The target is a putative toxin-antitoxin system toxin component of the PIN family, from Kroppenstedtia eburnea.

Target sequence: MSENQFRVLVDTSALISAMLFRGESRKFLETILEKHRLVLSTFIISETSRVVAKKFPDQLGFWDRQLSQMSFELVYTPEDFSQLDLPQIRDENDLPILASAVISQPDLIVTGDKDFKSPEIQEYFAIYTPGEFLRFFESEE

Starting nanobody, numbered sequentially along the chain: QVQLVESGGGLVQAEGSLRLSCLVSGDTSGNGIYGWYRQAPGKQREFVARIVSVYSKRYADSVRGRFTISKDNSKKTLYLQMGSLQPEDTAVYYCRLLDEGDYWGQGTQVTVSS

The two are predicted to dock like this:
């Protein structure tokens, strides 16, 4: 793995936005797929698929096809992560994403969720919004 | 304006240790990729180590197991702990920060005598 290739974990809402919609949110995912290594966990895949099936059912076939065509590193998130030493996070609904990050140990996490930008979490992980990711990594040579 | 200043270089005997420091001043985003590079006389600059976070460290094969990169965000300082030094580690060592810009320090000389 080259010094400029990063393993990038993408949270559920950022992944859905990038895959189903156009514009800036799509561009960050394309950069990861072209120049870096996308990391997804089993929780992220199942949760994104569940949300798409519920909120965007007409796009579920498209979602499944896009996901099957992408290259990514898959990490298993256990259903019970109470034995993991997790940093504190304000919203307990973010715990499975945090567990996915602790297990996969990515170089970067892309999320729009401000709760990940706490000092406690940033001690362990580099956190970027999709916009920040593009600004920092868009023009890598 | 971001500035990087290395320190801690010097002359050391083989099998010895040194700790390099890189003080970062100016406005940074709080994110960033910090690294150490080195350049021996007559050679191209080469990668030594980089750190993004506690969980994201990478080393050149030639230094793995002997060198440790770390940072202290409260002191705005990047470190390179070098152990089991050999004459082949003799070089000018540079720190680098990639943070909305690509910043380099002036370098610090490390000389390892046999």
């Amino acid at each position: 793995m080259s010094e400029n290739q990063f393993r990038v974990l993408v949270d559920t809402s950022a992944l859905i936005s990038a895959m189903l919609f156009r514009g800036e949110s799509r561009k960050f995912l394309e950069t990861i797929l072209e120049k870096h290594r996308l990391v997804l966990s089993t929780f992220i895949i199942s949760e994104t698929s569940r949300v798409v099936a519920k909120k965007f059912p007409d796009q579920l076939g498209f979602w499944d096809r896009q996901l099957s065509q992408m290259s990514f590193e898959l990490v298993y998130t256990p259903e019970d992560f109470s034995q993991l030493d997790l940093p504190q996070i304000r919203d307990e609904n973010d715990l499975p994403i945090l567990a996915s990050a602790v297990i996969s140990q990515p170089d970067l996490i892309v999320t729009g969720d401000k709760d990940f930008k706490s000092p406690e979490i940033q001690e362990y992980f580099a956190i970027y919004t999709p916009g920040e990711f593009l600004r920092f990594f868009e023009s890598e040579e | 304006q971001v500035q990087l200043v290395e320190s801690g270089g010097g002359l050391v005997q083989a099998e010895g240790s040194l700790r390099l420091s890189c003080l970062v001043s100016g406005d940074t985003s709080g994110n960033g990729i910090y690294g150490w590079y080195r350049q021996a006389p007559g050679k191209q600059r080469e990668f030594v180590a980089r750190i993004v976070s506690v969980y994201s460290k990478r080393y050149a094969d030639s230094v793995r197991g002997r060198f440790t990169i770390s940072k202290d965000n409260s002191k705005k300082t990047l470190y390179l702990q070098m152990g089991s030094l050999q004459p082949e580690d003799t070089a000018v060592y540079y720190c680098r920060l990639l943070d909305e810009g690509d910043y380099w320090g002036q370098g610090t000389q490390v000389t390892v005598s046999s």

All structures and binding effects described here are computed predictions, not measurements.

The first round tests Val52Leu in the binder's CDR2, where valine only grazes the target's Phe6, Asp107, Leu108 and Ala126. The mutation is favored by the calculation and becomes the working design. Leucine packs against Phe6, Leu108, Ala126 and Phe137, so its extra carbon probably reaches a hydrophobic patch that valine falls short of. Elsewhere, the backbone of binder Asn31 gains a hydrogen bond to target Tyr128, while binder Glu100 loses its packing on Phe136.

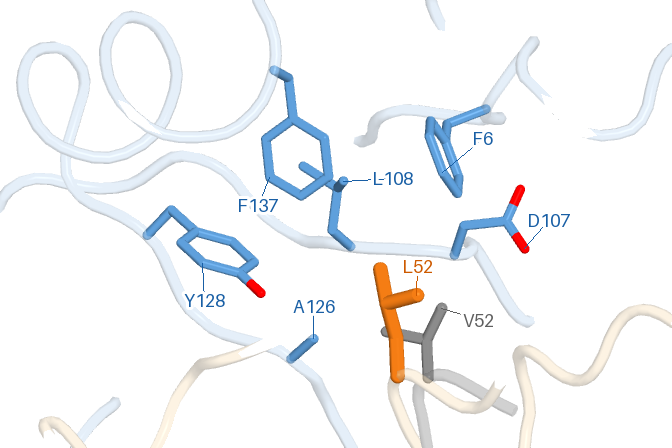
Val52Leu beside Phe6, Leu108, Ala126 and Phe137, with the old side chain gray, the new one orange and target residues blue. Only one of the repeated predictions is pictured each time, with dashes for its possible hydrogen bonds; the text goes by what most predictions agree on, which may be fewer bonds.

Next door comes Ser53Thr. The serine hydrogen-bonds to the backbone of target Tyr124 and rests against Phe125. This variant ranks worse and is dropped. Threonine keeps the hydrogen bond and touches Tyr124, Phe125 and Ala126, although binder Asn31 loses a hydrogen bond to target Glu132. A branched side chain may fit awkwardly this close to the target's main chain.

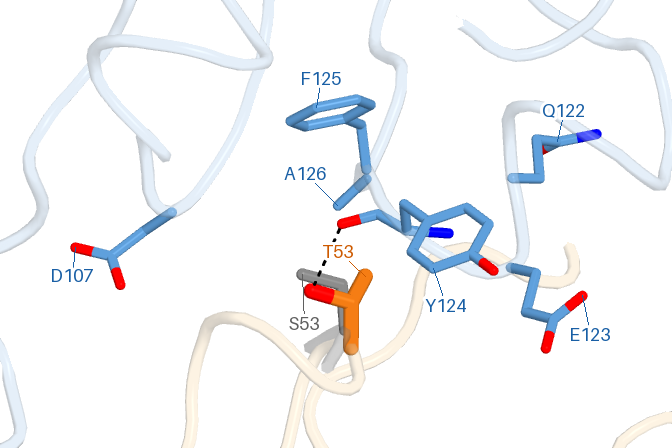
Ser53Thr with target Tyr124, Phe125 and Ala126.

Arg58Tyr replaces a CDR2 arginine that forms a salt bridge with target Asp107. Predicted affinity decreases, so arginine stays. Tyrosine packs on Phe6 and Asp107 and hydrogen-bonds to the aspartate, but a rigid, neutral ring seems a poor substitute for a flexible, positive side chain near this acidic residue.

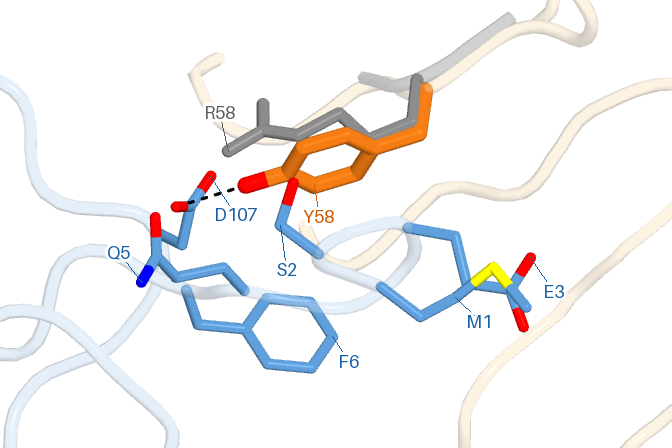
Arg58Tyr with target Phe6, Asp107 and their neighbors.

Ser53Trp returns to the serine that contacts the target's Tyr124 backbone and Phe125. It is strongly disfavored by the calculation and is discarded. The complex has no reliable predicted arrangement, so there are no new contacts to interpret. Most likely there is no room here for an indole ring.

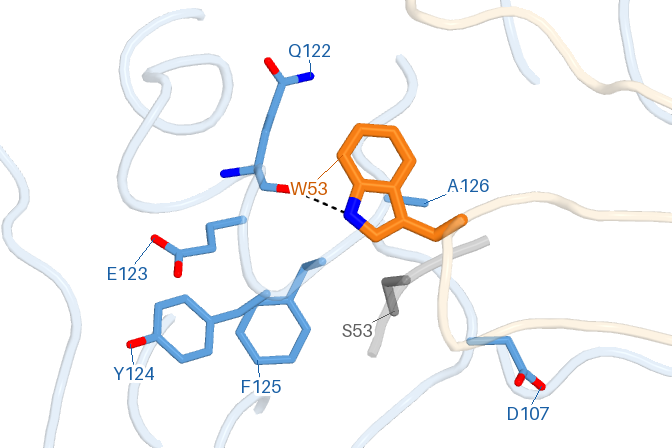
Ser53Trp with the target stretch from Gln122 to Ala126.

In CDR1, the mutation is Asn31Leu. The asparagine hydrogen-bonds to target Glu132 and to the backbone of Ile127, and it packs on Tyr128, to which its own backbone also bonds. The modelled interaction gets stronger, and Leu31 joins Leu52 in the working design. Leucine gives up the bonds to Ile127 and Glu132, keeps the backbone bond, and lies against Tyr128, Glu132 and Phe136. Covering this partly aromatic surface is apparently worth more than polar bonds that must compete with water.

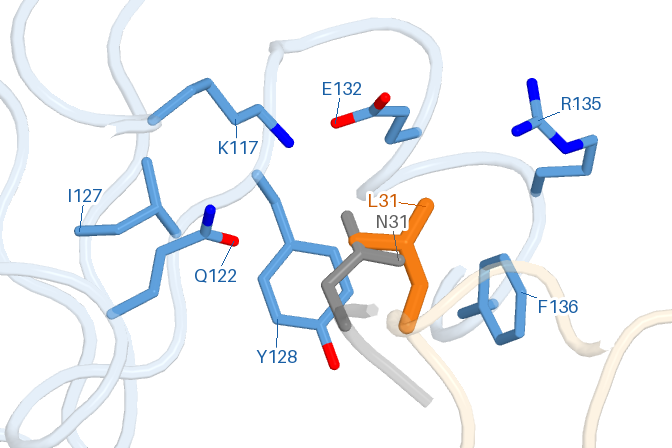
Asn31Leu with target Ile127, Tyr128, Glu132 and Phe136.

Glu100Asp shortens an acidic CDR3 residue that, in this model, only brushes target Phe136. The ranking is essentially unchanged, and glutamate is retained. Aspartate makes just a glancing contact with Arg135, so one marginal contact appears to replace another.

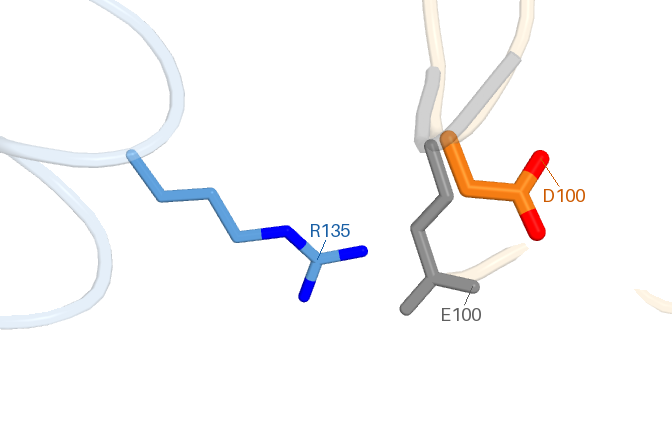
Glu100Asp near target Arg135.

Leu98Val, also in CDR3, alters a residue with minimal contact to target Phe136. Predicted affinity holds about level, and the mutation is not adopted. Valine is just as loosely associated with Phe136, which suggests that neither side chain contributes much to the interface.

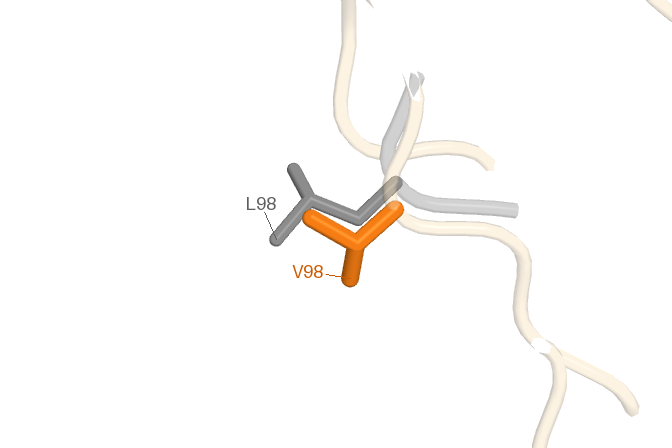
Leu98Val, with no target residue near enough to be drawn.

Leu52Ile swaps in an isomer of the leucine that sits against target Phe6, Leu108 and Ala126. It underperforms in silico, and leucine remains. Isoleucine still meets Phe6 and Leu108 but misses Ala126. Binder Arg50 also comes off Phe6, while Glu100 picks up Phe136. Both isoleucine and valine branch at the beta carbon, and leucine, branching farther out, seems to match the shape of this patch better.

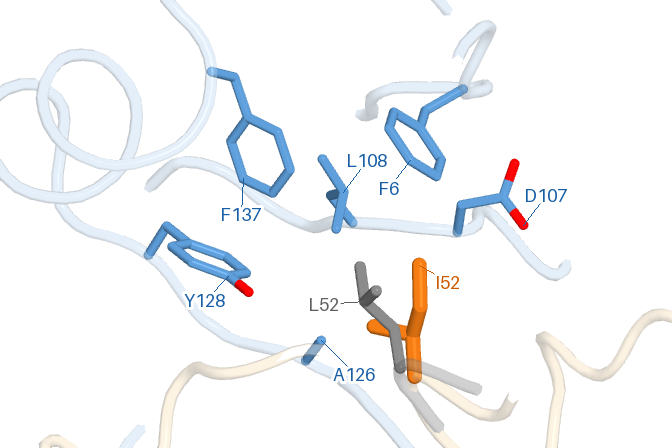
Leu52Ile with target Phe6, Leu108 and Ala126.

Ser56Asn changes a CDR2 serine that packs against target Asp107 and hydrogen-bonds to it. The modelled interaction gets much weaker, and the variant is set aside. Asparagine bonds to the backbone of Tyr124 instead, and the whole binder shifts. Its Leu31 leaves Tyr128, and its Leu52 trades Phe6 and Leu108 for Asp107. New contacts from binder Ile33 to Phe6 and from Ser53 to the Glu123 backbone evidently do not compensate. The small serine probably helps seat the loop so that both leucines reach their partners.

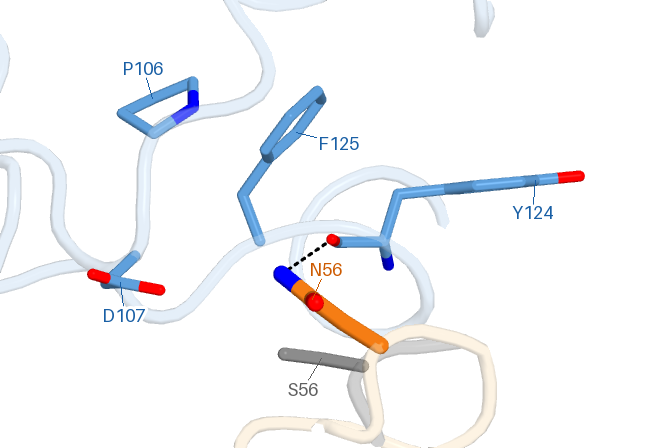
Ser56Asn with target Asp107, Tyr124 and Phe125, the old binder overlaid on the new pose.

Leu31Phe puts an aromatic ring in place of the CDR1 leucine lying on target Tyr128, Glu132 and Phe136. Predicted affinity decreases sharply, so leucine is kept. Phenylalanine touches the same residues and preserves the backbone hydrogen bond to Tyr128, so the contacts do not explain the loss. The ring may simply be too bulky or rigid for the site.

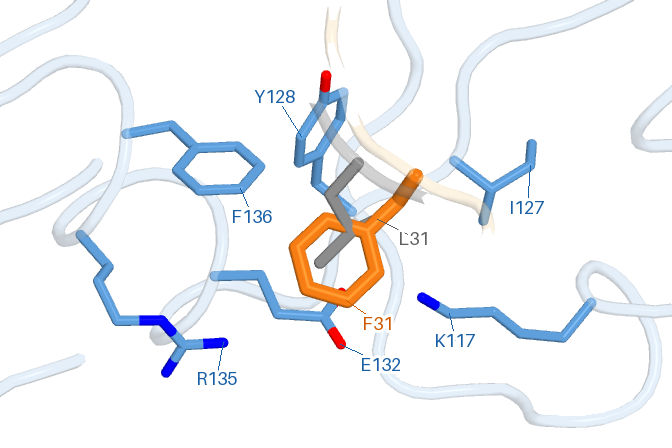
Leu31Phe with target Tyr128, Glu132 and Phe136.

With Arg58Ser, the residue in question is again the arginine paired with target Asp107, here also touching Glu3 and hydrogen-bonding to the Gln5 backbone. The variant ranks worse and is not carried forward. Serine makes no persistent contact with the target, presumably because it is too short to span the gap and has no charge to attract the nearby acids.

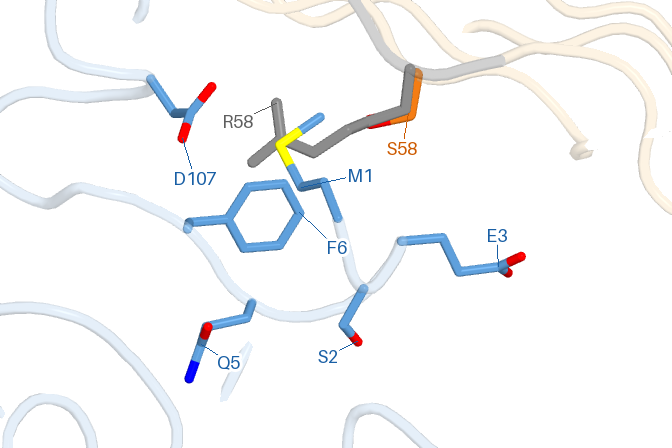
Arg58Ser with target Glu3, Gln5 and Asp107.

Asp99Asn neutralizes a CDR3 residue that just skims target Phe136. The calculation is largely indifferent, and the working design keeps aspartate. Asparagine packs on Phe136, and contacts appear from binder Gly32 to Tyr128, Ile33 to Phe6 and Glu100 to Arg135. However, binder Leu31 loses its backbone bond to Tyr128, Arg50 leaves Phe6 and Leu52 leaves Leu108. The gains and losses may roughly cancel.

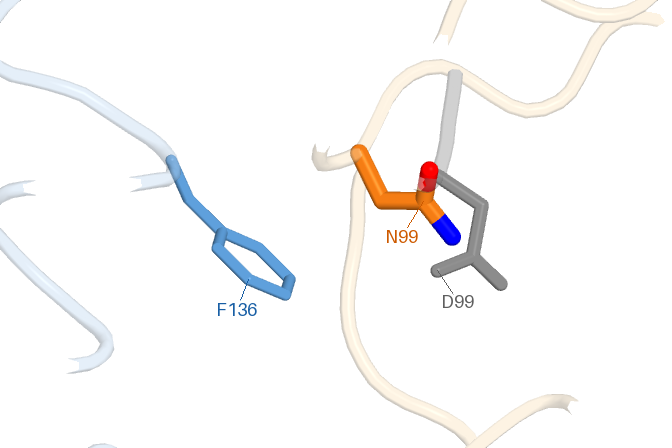
Asp99Asn beside target Phe136.

Ser56Ile offers a hydrophobic replacement for the serine bonded to target Asp107. This mutation is disfavored by the calculation, and serine stays. Isoleucine packs on Tyr124 and Phe125, and the binder shifts as it did with asparagine, pulling Leu31 off Tyr128 and Leu52 off Phe6 and Leu108. That a polar and a nonpolar substitution cause the same rearrangement suggests that size matters at position 56.

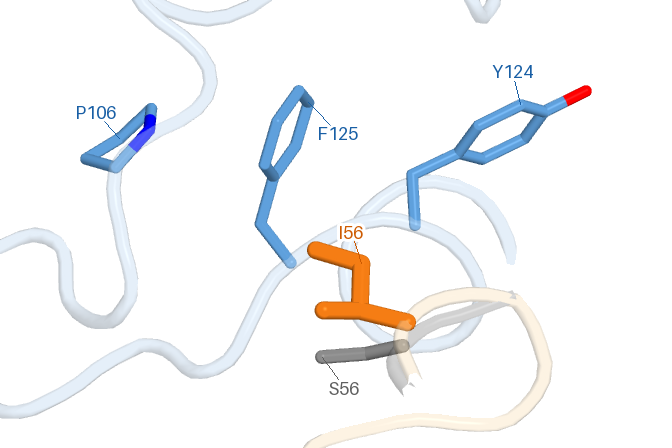
Ser56Ile with target Pro106, Tyr124 and Phe125, the old binder overlaid on the new pose.

Ser53Ala removes the hydroxyl from a residue that, in this comparison, rests on target Phe125. It outperforms the working design in silico and is carried forward. Alanine nestles against Tyr124, Phe125 and Ala126. Binder Ile33 gains packing on Phe6 and Arg50 a salt bridge to Asp107, while Leu52 exchanges Phe6 for Tyr128 and Ser56 loses a hydrogen bond to Asp107. Threonine touches the same residues as alanine yet ranks worse, so the likely advantage is a side chain small enough to let the loop settle close.

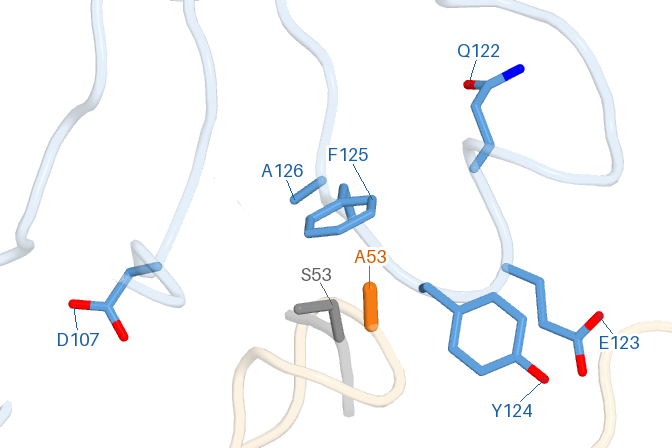
Ser53Ala with target Tyr124, Phe125 and Ala126.

Glu100Leu replaces the CDR3 glutamate, which now forms a salt bridge with target Arg135. The modelled interaction is about as strong as before, and glutamate is left in place. Leucine packs on Arg135 and Phe136, perhaps recovering what the ion pair supplied. With aspartate also tolerated, this position looks permissive.

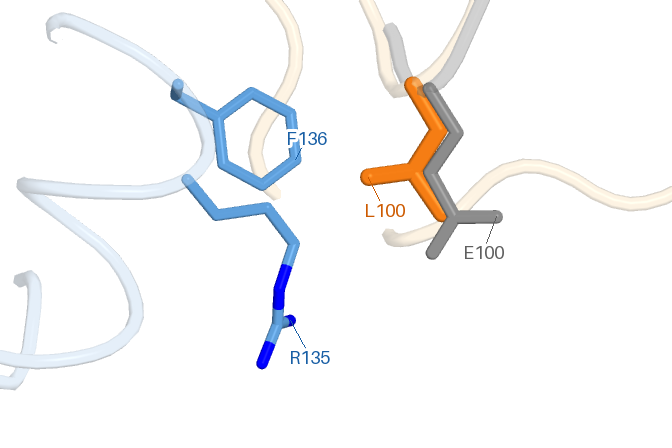
Glu100Leu with target Arg135 and Phe136.

Arg58Lys keeps the charge of a residue that here packs on target Met1, hydrogen-bonds to the backbones of Ser2 and Gln5, and pairs with Asp107. Predicted affinity hardly moves, and arginine is retained. Lysine preserves only the bond to the Ser2 backbone, so the salt bridge itself appears dispensable. Given the results for tyrosine and serine, what probably counts is a long, flexible, positive side chain near the target's N-terminus and its acidic residues.

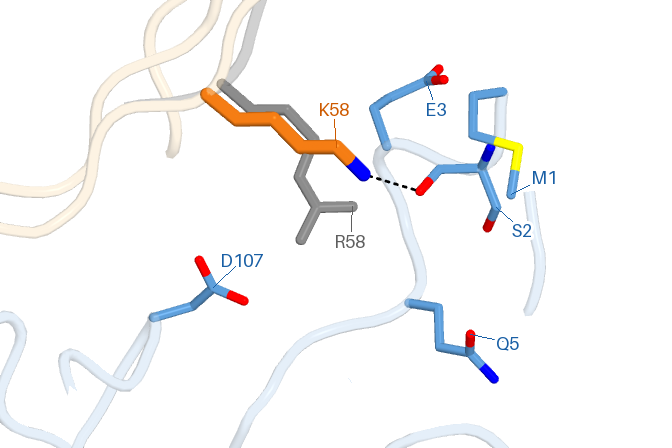
Arg58Lys with target Met1, Ser2, Gln5 and Asp107.

The best design overall is Asn31Leu/Val52Leu/Ser53Ala, which ranks far better than the starting nanobody and has a confidently predicted interface.

Final sequence: QVQLVESGGGLVQAEGSLRLSCLVSGDTSGLGIYGWYRQAPGKQREFVARILAVYSKRYADSVRGRFTISKDNSKKTLYLQMGSLQPEDTAVYYCRLLDEGDYWGQGTQVTVSS

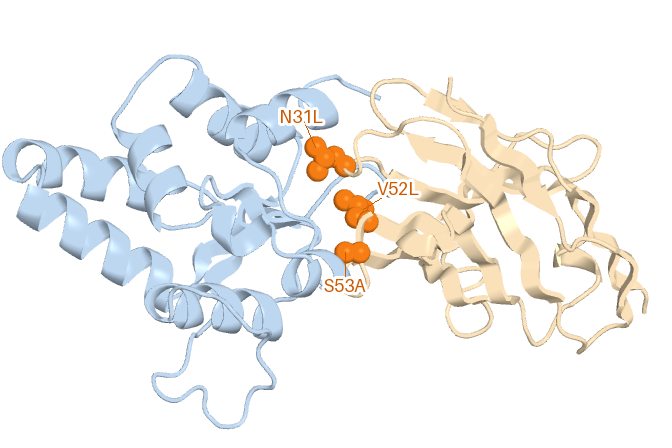
The final complex, with the target pale blue, the binder pale orange and the side chains that differ from the start as orange spheres.

The predictions favor a binder that meets this target mainly through CDR2, supported by CDR1, with side chains of closely matched size. Leucine is preferred at binder position 52, against target Leu108, Ala126 and Tyr128, and at position 31, against Tyr128, Glu132 and Phe136. Alanine at 53 fits along Tyr124 to Ala126, beside binder Val54 and Tyr55, whose backbones hydrogen-bond to those of target Glu123 and Tyr124. Position 56 does best as serine, which in the final model packs on Asp107 and bonds to its backbone, and position 58 as arginine or lysine. Binder Ile33 on Phe6 and Phe137, Phe47 on Glu3, and Arg50 on Phe6 and Asp107 complete the core, though these, like Val54 and Tyr55, are untested.

The calculations argue against phenylalanine at 31, beta-branched residues at 52, larger side chains at 53 or 56, and uncharged replacements at 58. The substitutions tried at CDR3 positions 98 to 100 make little predicted difference. Above all, the modelled target rewards a snug fit, and extra bulk or extra contacts alone are no assurance of one.